Q: The target is a DUF721 domain-containing protein from Bacteroidales.

Target sequence: MDRFFSDGGAGDRTGNAGVTGPRQGSVRMARKEAVPMDVLVSQYIKEMKLVNGLNRQRIFEAWDVASGAGGYTVNKYLKNGVLYCSISSSVVRNQLSFQKTRILELMNDFLLKDALFVRDEGKTVFVKDVVLR

Starting nanobody, numbered sequentially like the target: EVQLVESGGGVVQPGGSLRLSCAASGFTISDYFLYWYRQAAGIERELIASITYYGRIQYVDSVKGRFTISRDNSENTMYLQMNSLRAEDTGLYYCAAAGPGSVLLPPDYWGQGTLVTVSS

The predicted pose of the binder on its target:
């Protein structure tokens, strides 16, 4: 939809139509120049993708530091606050399974103190669980 | 000098109870991850219970519901309440403490163990 003043774009601003609050701090415009709404939304989405990607890397680092098992971890992915780790050794996987509460505490502490991790104020739990495969 | 000293072991009948204590000196237990291990004759030492410094607890299935780990930071002491004891619970019980290092390494400090014998 190519609208010159973009506030009339009906229904295609899902999540932006006043149902969700403004996205935090990621868009600035020069006062003398108008920026079309579709450009502002695109710039915001790009920034959010970069932040999420950087945060994912910080979570992977937190796993390596907290577990000491980076050398045994052949794959990692994050879904809905749960970190899924594929562990190459069944003996190591079993050892890690008995240490999940320690690992989770260490990971979330690492992330809470990490200057590179972007987080909402007051949030202290960023990884809810670790699943070992 | 760092020490962990277990006490409270003894001989008990099946179905009975014991409370083990692990008194720490030379360090503050609230700064460490704390563990109970047991070792039956001829078997490798096995982890049975843990408590983190934020107080999160984990048990192995064989003791869950029967054993309770706890700590008293003011006495610098960890406990294991053992109820509904079975013959297979017989063994040497160790407390251990680990700092924030690799979870794949052995705990940093170990006690000498206290013997628990469950016999009919």
């Amino acid at each position: 939809m190519d609208r010159f003043f973009s506030d009339g774009g009906a229904g295609d601003r899902t999540g932006n139509a006043g149902v969700t609050g403004p996205r935090q701090g990621s868009v600035r415009m020069a006062r003398k120049e108008a920026v079309p709404m579709d450009v502002l939304v695109s710039q915001y989405i790009k920034e959010m993708k970069l932040v999420n990607g950087l945060n994912r890397q910080r979570i992977f680092e937190a796993w390596d530091v907290a577990s000491g098992a980076g050398g045994y971890t052949v794959n990692k992915y994050l879904k809905n606050g749960v970190l899924y780790c594929s562990i190459s050794s069944s003996v190591v996987r079993n050892q890690l399974s008995f240490q999940k509460t320690r690992i989770l505490e260490l990971m979330n502490d690492f992330l809470l103190k990490d200057a590179l991790f972007v987080r909402d104020e007051g949030k202290t739990v960023f990884v809810k669980d670790v699943v070992l495969r | 000098e760092v020490q962990l000293v277990e006490s409270g072991g003894g001989v008990v009948q099946p179905g009975g109870s014991l409370r083990l204590s692990c008194a720490a000196s030379g360090f503050t237990i609230s700064d460490y991850f704390l563990y109970w291990y047991r070792q039956a004759a001829g078997i490798e030492r096995e982890l049975i219970a843990s408590i983190t410094y934020y107080g999160r607890i984990q048990y192995v299935d064989s003791v869950k519901g029967r054993f309770t780990i706890s700590r008293d930071n003011s006495e610098n002491t960890m406990y294991l309440q053992m109820n509904s004891l079975r013959a297979e619970d017989t063994g040497l019980y160790y407390c251990a403490a680990a700092g924030p290092g690799s979870v794949l390494l052995p705990p940093d400090y170990w006690g000498q163990g206290t013997l628990v014998t469950v016999s009919s």

A: All structures and binding effects here are computed; none of these binders has been made or measured.

Q: The first mutant has tryptophan in place of the nanobody's Tyr54, glutamate in place of Arg56 and threonine in place of Val103. What happens?

A: Tyr54 contacts target Glu105 and Asp109, Arg56 lies against target Thr101 and Glu105, and Val103 nestles among target Ser67, Gln99, Arg102 and Ile103. Predicted affinity is far lower, so the start remains the reference. No reliable pose emerges. Glutamate may be repelled by Glu105, though any of the swaps could contribute.

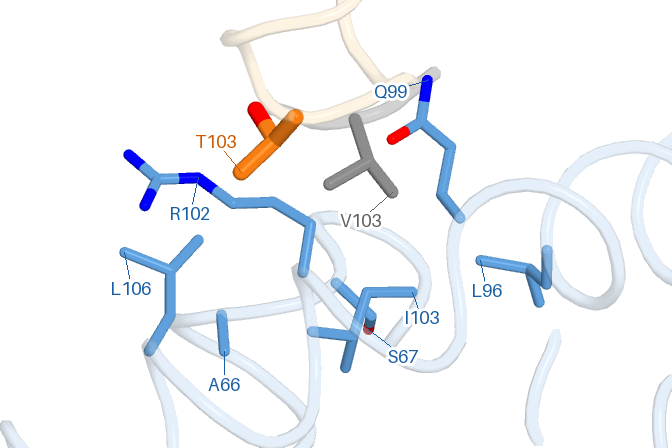
Threonine (orange) in place of Val103 (gray), with target residues including Ser67, Gln99, Arg102 and Ile103 in blue. These views use one predicted model apiece and draw its polar contacts as dashes; only those that persist from model to model count as bonds in the text.

Q: What about threonine in place of Ile57, in CDR2?

A: Ile57 only grazes target Thr101. The swap is predicted to be beneficial, and this mutant becomes the reference. Threonine makes just as little contact, but neighboring Gln58 gains a hydrogen bond to the backbone of target Lys100, so the benefit may be indirect.

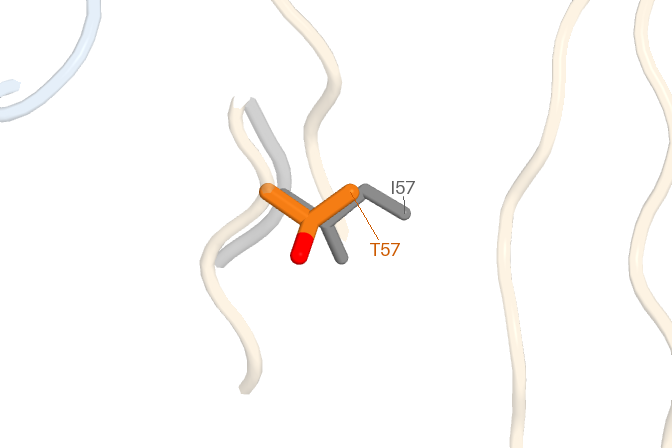
Threonine in place of Ile57, with no target residue near enough to show.

Q: And phenylalanine in place of Thr52, with tyrosine in place of both Gln58 and Val103?

A: Thr52 touches target Thr101 and hydrogen-bonds to Glu105. Gln58 rests on target Phe98 and bonds to the backbone of Ser97 and Lys100, while Val103 sits by target Ile103. The modelled interaction gets much weaker, with no dependable placement. Three aromatic rings probably need more room than these sites offer.

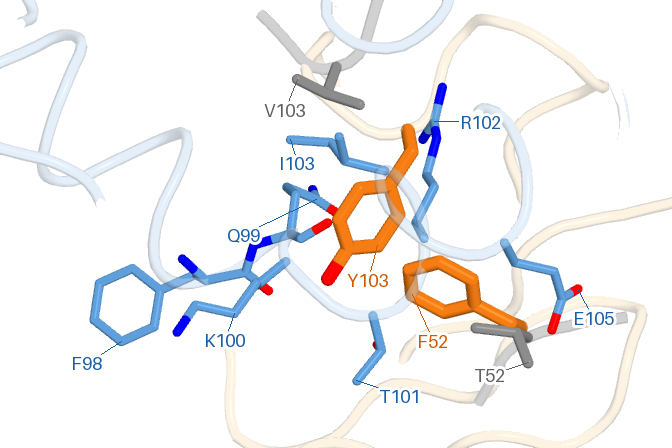
Tyrosine in place of Val103 and phenylalanine in place of Thr52, overlaid on the reference pose near target Thr101, Ile103 and Glu105.

Q: How does aspartate in place of Thr52 fare?

A: This removes the hydroxyl beside target Glu105 and is predicted to be strongly deleterious. The complex cannot be modelled with confidence, plausibly because a hydrogen-bonding pair becomes two neighboring negative charges.

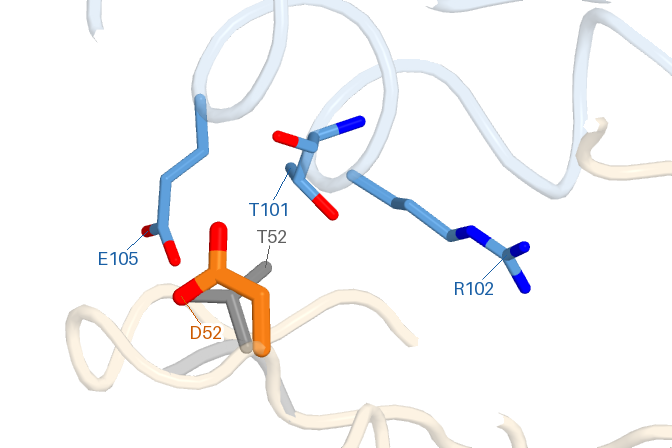
Aspartate in place of Thr52, overlaid on the reference pose beside target Thr101, Arg102 and Glu105.

Q: Suppose we have tyrosine in place of Phe33 and glutamine in place of Gly99?

A: Phe33, in CDR1, lies against target Arg102 and Leu106, and the backbone of Gly99, in CDR3, bonds to that arginine. Predicted affinity is much lower, and the pose is uncertain. Either the added hydroxyl or the new side chain might crowd the arginine.

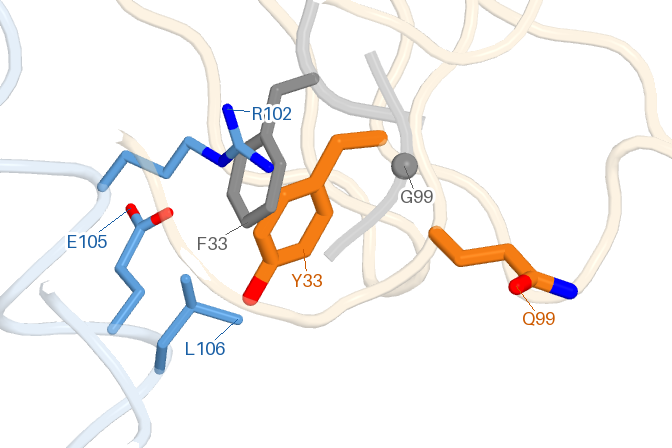
Tyrosine in place of Phe33 and glutamine in place of Gly99, with target Arg102, Glu105 and Leu106.

Q: What of isoleucine in place of Tyr35, tryptophan in place of Tyr53 and tyrosine in place of Leu104?

A: Tyr35 hydrogen-bonds to target Gln99 and Arg102, and the Tyr53 backbone to target Glu105. Leu104 covers target Ala69, Tyr72, Val92, Gln95 and Leu96. Together the swaps are predicted to be highly deleterious, leaving no trustworthy pose. Isoleucine cannot supply Tyr35's hydrogen bonds, and tyrosine may fit leucine's largely nonpolar patch poorly.

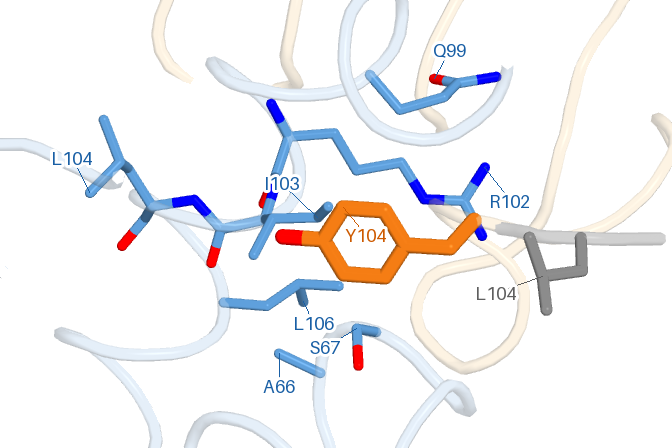
Tyrosine in place of the nanobody's Leu104, overlaid on the reference pose with target Ser67, Gln99, Arg102 and Ile103.

Q: And arginine in place of both Tyr53 and Gly101, plus glutamate in place of Gln58?

A: The backbones of Tyr53 and Gly101 bond to target Glu105 and Arg102 respectively, and Gln58 holds target Ser97, Phe98 and Lys100. The combination is predicted to be roughly neutral, so the reference stays. Both arginines keep those backbone bonds, Arg53 adds salt bridges to target Glu105 and Asp109, and Phe33 reaches Glu105. Glu58 trades glutamine's contacts for target Thr101. Gains and losses may cancel.

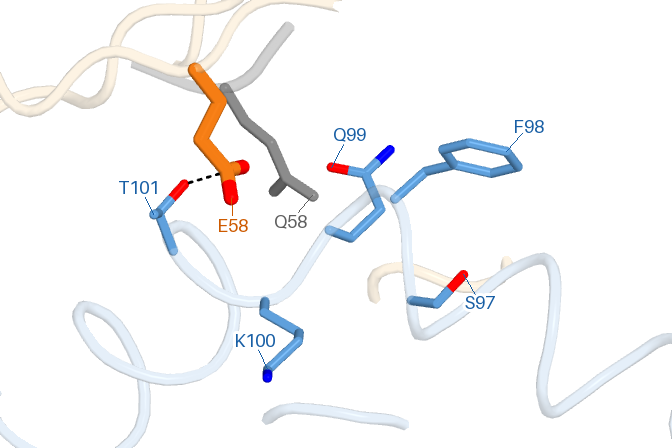
Glutamate in place of Gln58, beside target Ser97, Phe98, Lys100 and Thr101.

Q: What does aspartate in place of Phe33 do?

A: The ring it replaces leans on target Arg102 and Leu106. The modelled interaction becomes far weaker, with no convincing pose. Although aspartate could in principle pair with arginine, this site seems to need a broad nonpolar surface.

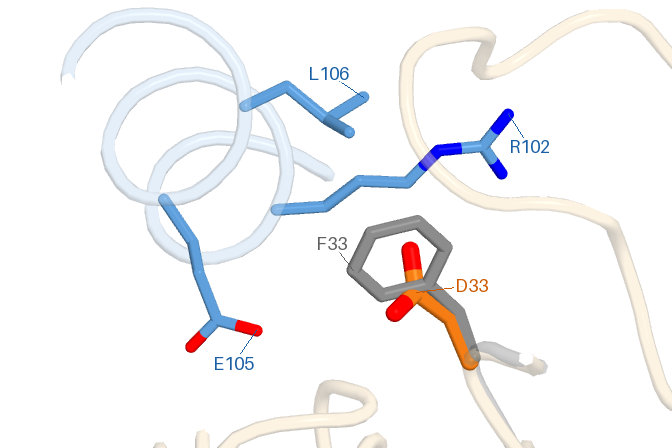
Aspartate in place of Phe33, overlaid on the reference pose near target Arg102, Glu105 and Leu106.

Q: How about arginine in place of both Tyr53 and Tyr54?

A: Both tyrosines bond to target Glu105 through their backbones, and Tyr54 also lies against Glu105 and Asp109, hydrogen-bonding to the latter. Predicted affinity is higher, making this the reference. The backbone bonds persist, Arg53 forms salt bridges with both acids, and Arg54 forms one with Asp109. Positive charge likely suits this acidic face of the helix.

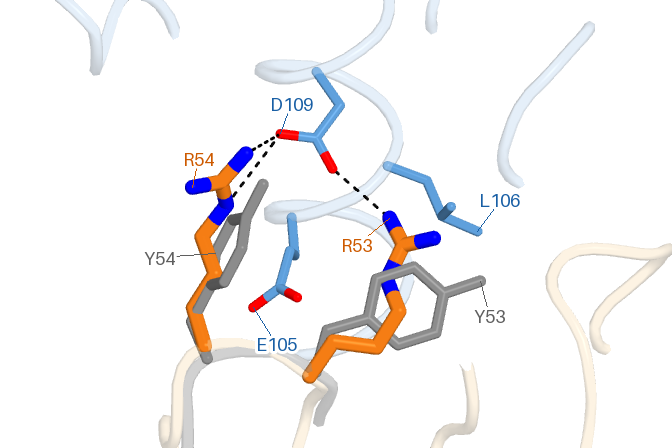
Arginine in place of Tyr53 and Tyr54, with target Glu105, Leu106 and Asp109.

Q: And tyrosine in place of Thr52?

A: Thr52 is tucked against target Thr101 and Glu105, bonding to the glutamate. The swap is predicted to be severely deleterious, and no reliable complex results. Tyrosine has a hydroxyl too, but carries it on a long ring that probably cannot fit.

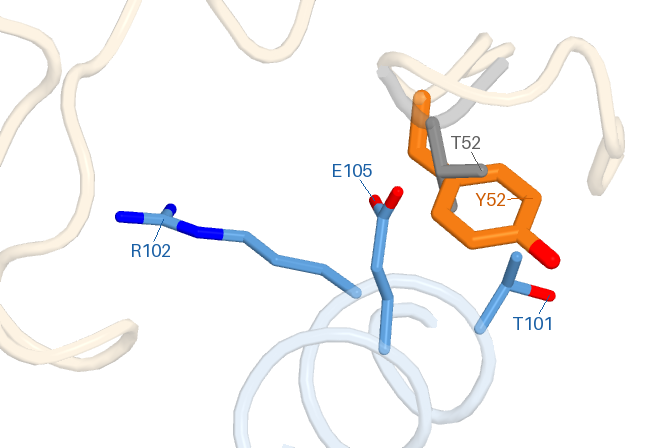
Tyrosine in place of Thr52, near target Thr101, Arg102 and Glu105.

Q: What comes of tyrosine in place of Arg54, threonine in place of Gly99 and arginine in place of Ser102?

A: Arg54 pairs with target Asp109, the Gly99 backbone bonds to target Arg102, and Ser102 brushes target Ser67, Gly68 and Arg102. The modelled interaction gets stronger, and all three swaps enter the reference. Tyr54 regains its packing and hydrogen bond with Asp109, Thr99 keeps the backbone bond, and Phe33 gains contact with target Glu105. The nanobody's new Arg102 scarcely meets the target. These contacts do not reveal which swap helps.

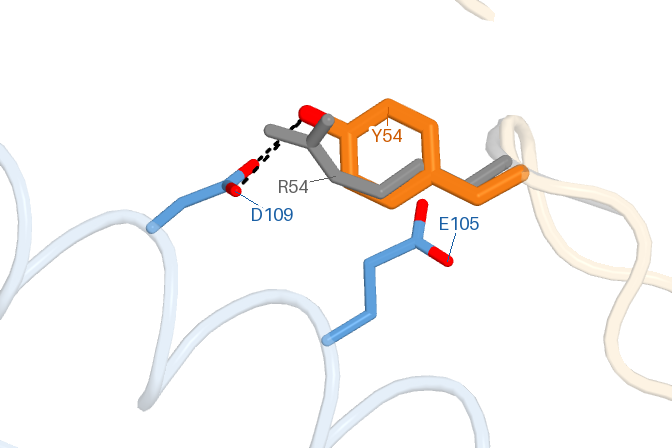
Tyrosine in place of Arg54, beside target Glu105 and Asp109.

Q: What about threonine in place of Val103 on its own?

A: Val103 fills the space between target Ser67, Gln99, Arg102 and Ile103. Predicted affinity is far lower, with no well-defined pose. Threonine is nearly valine's shape, with a hydroxyl replacing one methyl, so the likely cost is burying a polar group.

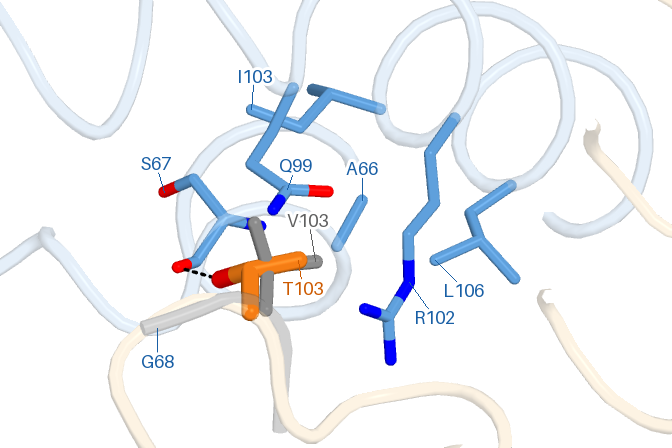
Threonine in place of Val103, among target Ser67, Gln99, Arg102 and Ile103.

Q: And histidine in place of Tyr54 with asparagine in place of Val103?

A: Tyr54 lies along target Glu105 and Asp109, and Val103 occupies its niche by target Ile103. This pair is predicted to be very deleterious, and its placement is unresolved. Asparagine may suffer from polarity as threonine seems to, though histidine's share is unknown.

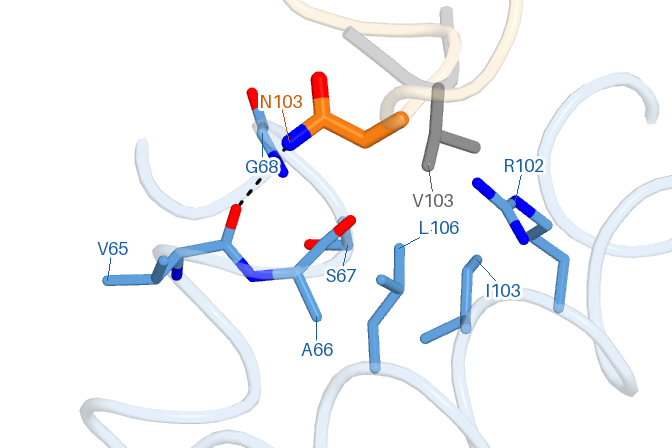
Asparagine in place of Val103, with target Ser67, Arg102, Ile103 and Leu106.

Q: What happens with lysine in place of Gln58, aspartate in place of Ala98 and glutamate in place of Thr99?

A: Gln58 now bonds to the target backbone at Ser97, Lys100 and Thr101. Ala98 skims target Arg102, to which the Thr99 backbone bonds. The modelled interaction is much weaker and yields no credible pose. Lysine cannot both donate and accept hydrogen bonds as glutamine's amide does, and two adjacent acids might disturb CDR3.

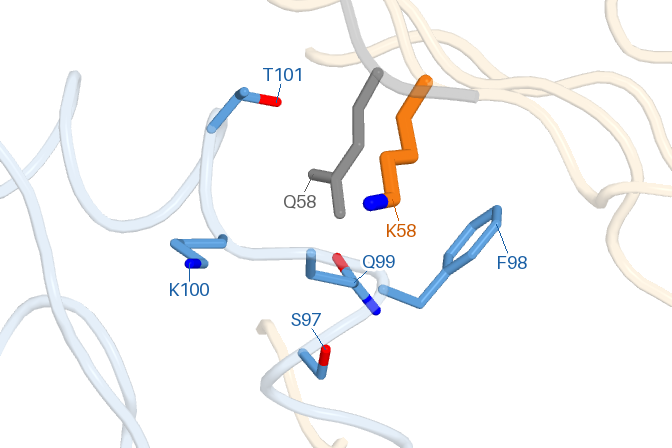
Lysine in place of Gln58, near target Ser97, Phe98, Lys100 and Thr101.

Q: How about glutamate in place of Gln58 and threonine in place of Gly101?

A: Gln58 has its three backbone partners and rests on target Phe98; Gly101 bonds to target Arg102. Predicted affinity is much lower. Glu58 contacts only target Thr101. The new threonine adds a bond to target Arg102, but Tyr54 loses its backbone bond to target Glu105, and Arg56 leaves target Thr101. The swaps may unseat CDR2.

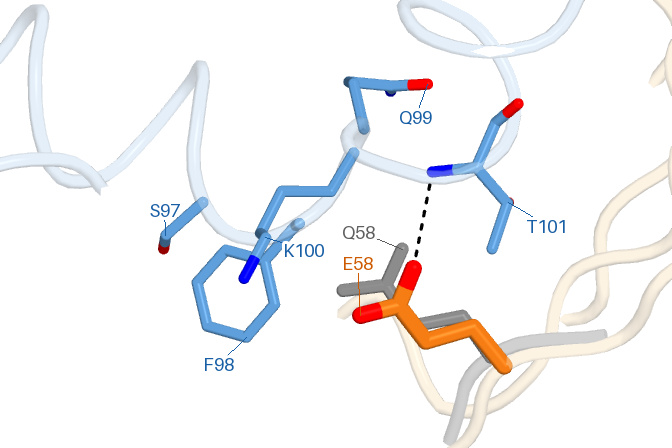
Glutamate in place of Gln58, with target Ser97 through Thr101.

Q: And threonine in place of Gln58 with tryptophan in place of Val103?

A: Gln58 reaches the target backbone around Phe98, and Val103 fits against target Ser67 and Ile103. The mutant is predicted to be strongly deleterious, without a dependable pose. Threonine may be too short for one site and tryptophan too large for the other.

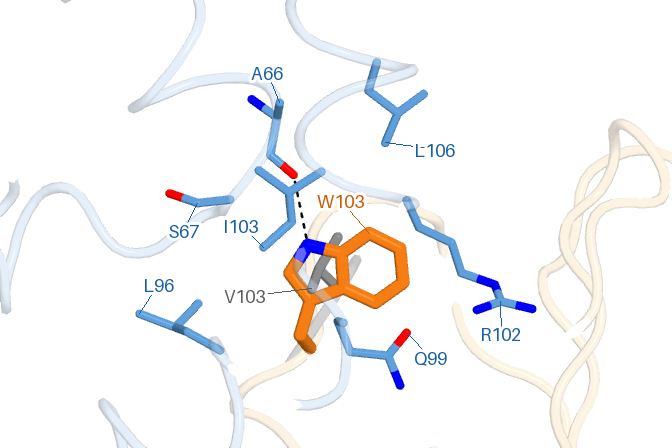
Tryptophan in place of Val103, among target Ser67, Gln99, Arg102 and Ile103.

Q: What of glutamate in place of Gln58 with arginine in place of Gly101?

A: Gln58 contacts target Ser97, Phe98, Lys100 and Thr101, and Gly101 bonds to target Arg102. The modelled interaction gets far weaker. Arg101 keeps the backbone bond, and Glu58 bonds to target Lys100 and Thr101 but loses Ser97 and Phe98. These swaps look neutral when introduced alongside Arg53, perhaps because its salt bridges mask their cost; this reference already has Arg53.

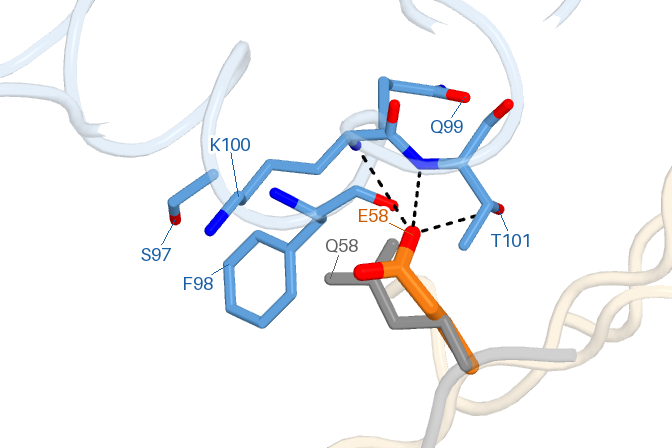
Glutamate in place of Gln58, alongside target Ser97, Phe98, Lys100 and Thr101.

Q: And glutamine in place of Phe33, glutamate in place of Tyr35 and lysine in place of Arg53?

A: Phe33 covers target Arg102, Glu105 and Leu106, Tyr35 bonds to target Gln99 and Arg102, and Arg53 bridges target Glu105 and Asp109. Predicted affinity is far lower, and the pose is unreliable. Lysine preserves the charge, so losing two aromatic rings is the likelier cause, though the effects cannot be separated.

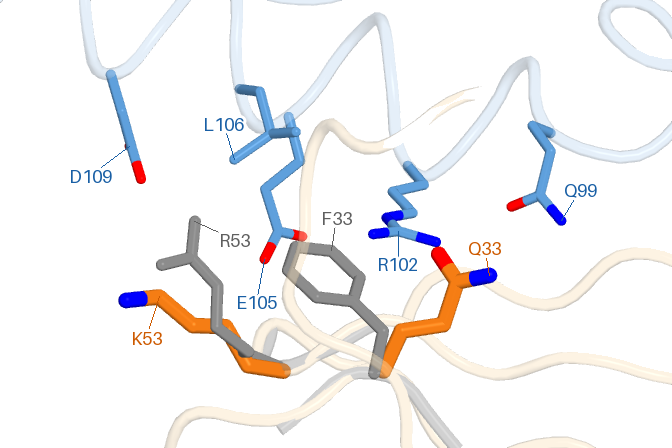
Glutamine in place of Phe33 and lysine in place of Arg53, overlaid on the reference pose with target Arg102, Glu105, Leu106 and Asp109.

Q: Which design comes out best overall?

A: The one carrying Arg53, Thr57, Thr99 and Arg102, with Tyr54 restored. Its modelled interface is confident, and its predicted affinity is far higher than the start's.

Its sequence: EVQLVESGGGVVQPGGSLRLSCAASGFTISDYFLYWYRQAAGIERELIASITRYGRTQYVDSVKGRFTISRDNSENTMYLQMNSLRAEDTGLYYCAAATPGRVLLPPDYWGQGTLVTVSS

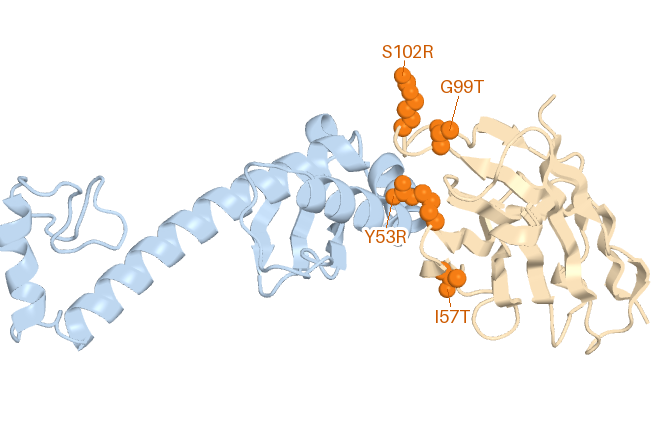
The whole final complex, with the target pale blue, the nanobody pale orange and side chains that differ from the start as orange spheres.

Q: So what does this target want from a binder?

A: The predictions favor a close fit along the target helix bearing Phe98, Arg102, Glu105 and Asp109. Facing its two acids, they favor a small hydroxyl side chain at nanobody position 52, arginine at 53, and tyrosine or possibly arginine at 54. Around target Arg102 they favor aromatic Phe33 and small, nonpolar Val103. The best model also keeps Tyr35 and Gln58 for hydrogen bonds and Leu104 for nonpolar contact, although these change only alongside other swaps. Framework Leu47 and Val60 cover target Phe98 and are never varied.

The clearest things to avoid, judging by predictions for single swaps, are an acid at nanobody position 33, an acid or a large ring at 52, and polarity at 103. Combined swaps also argue, less directly, against bulk at 103 and against replacing the neutral amide of Gln58.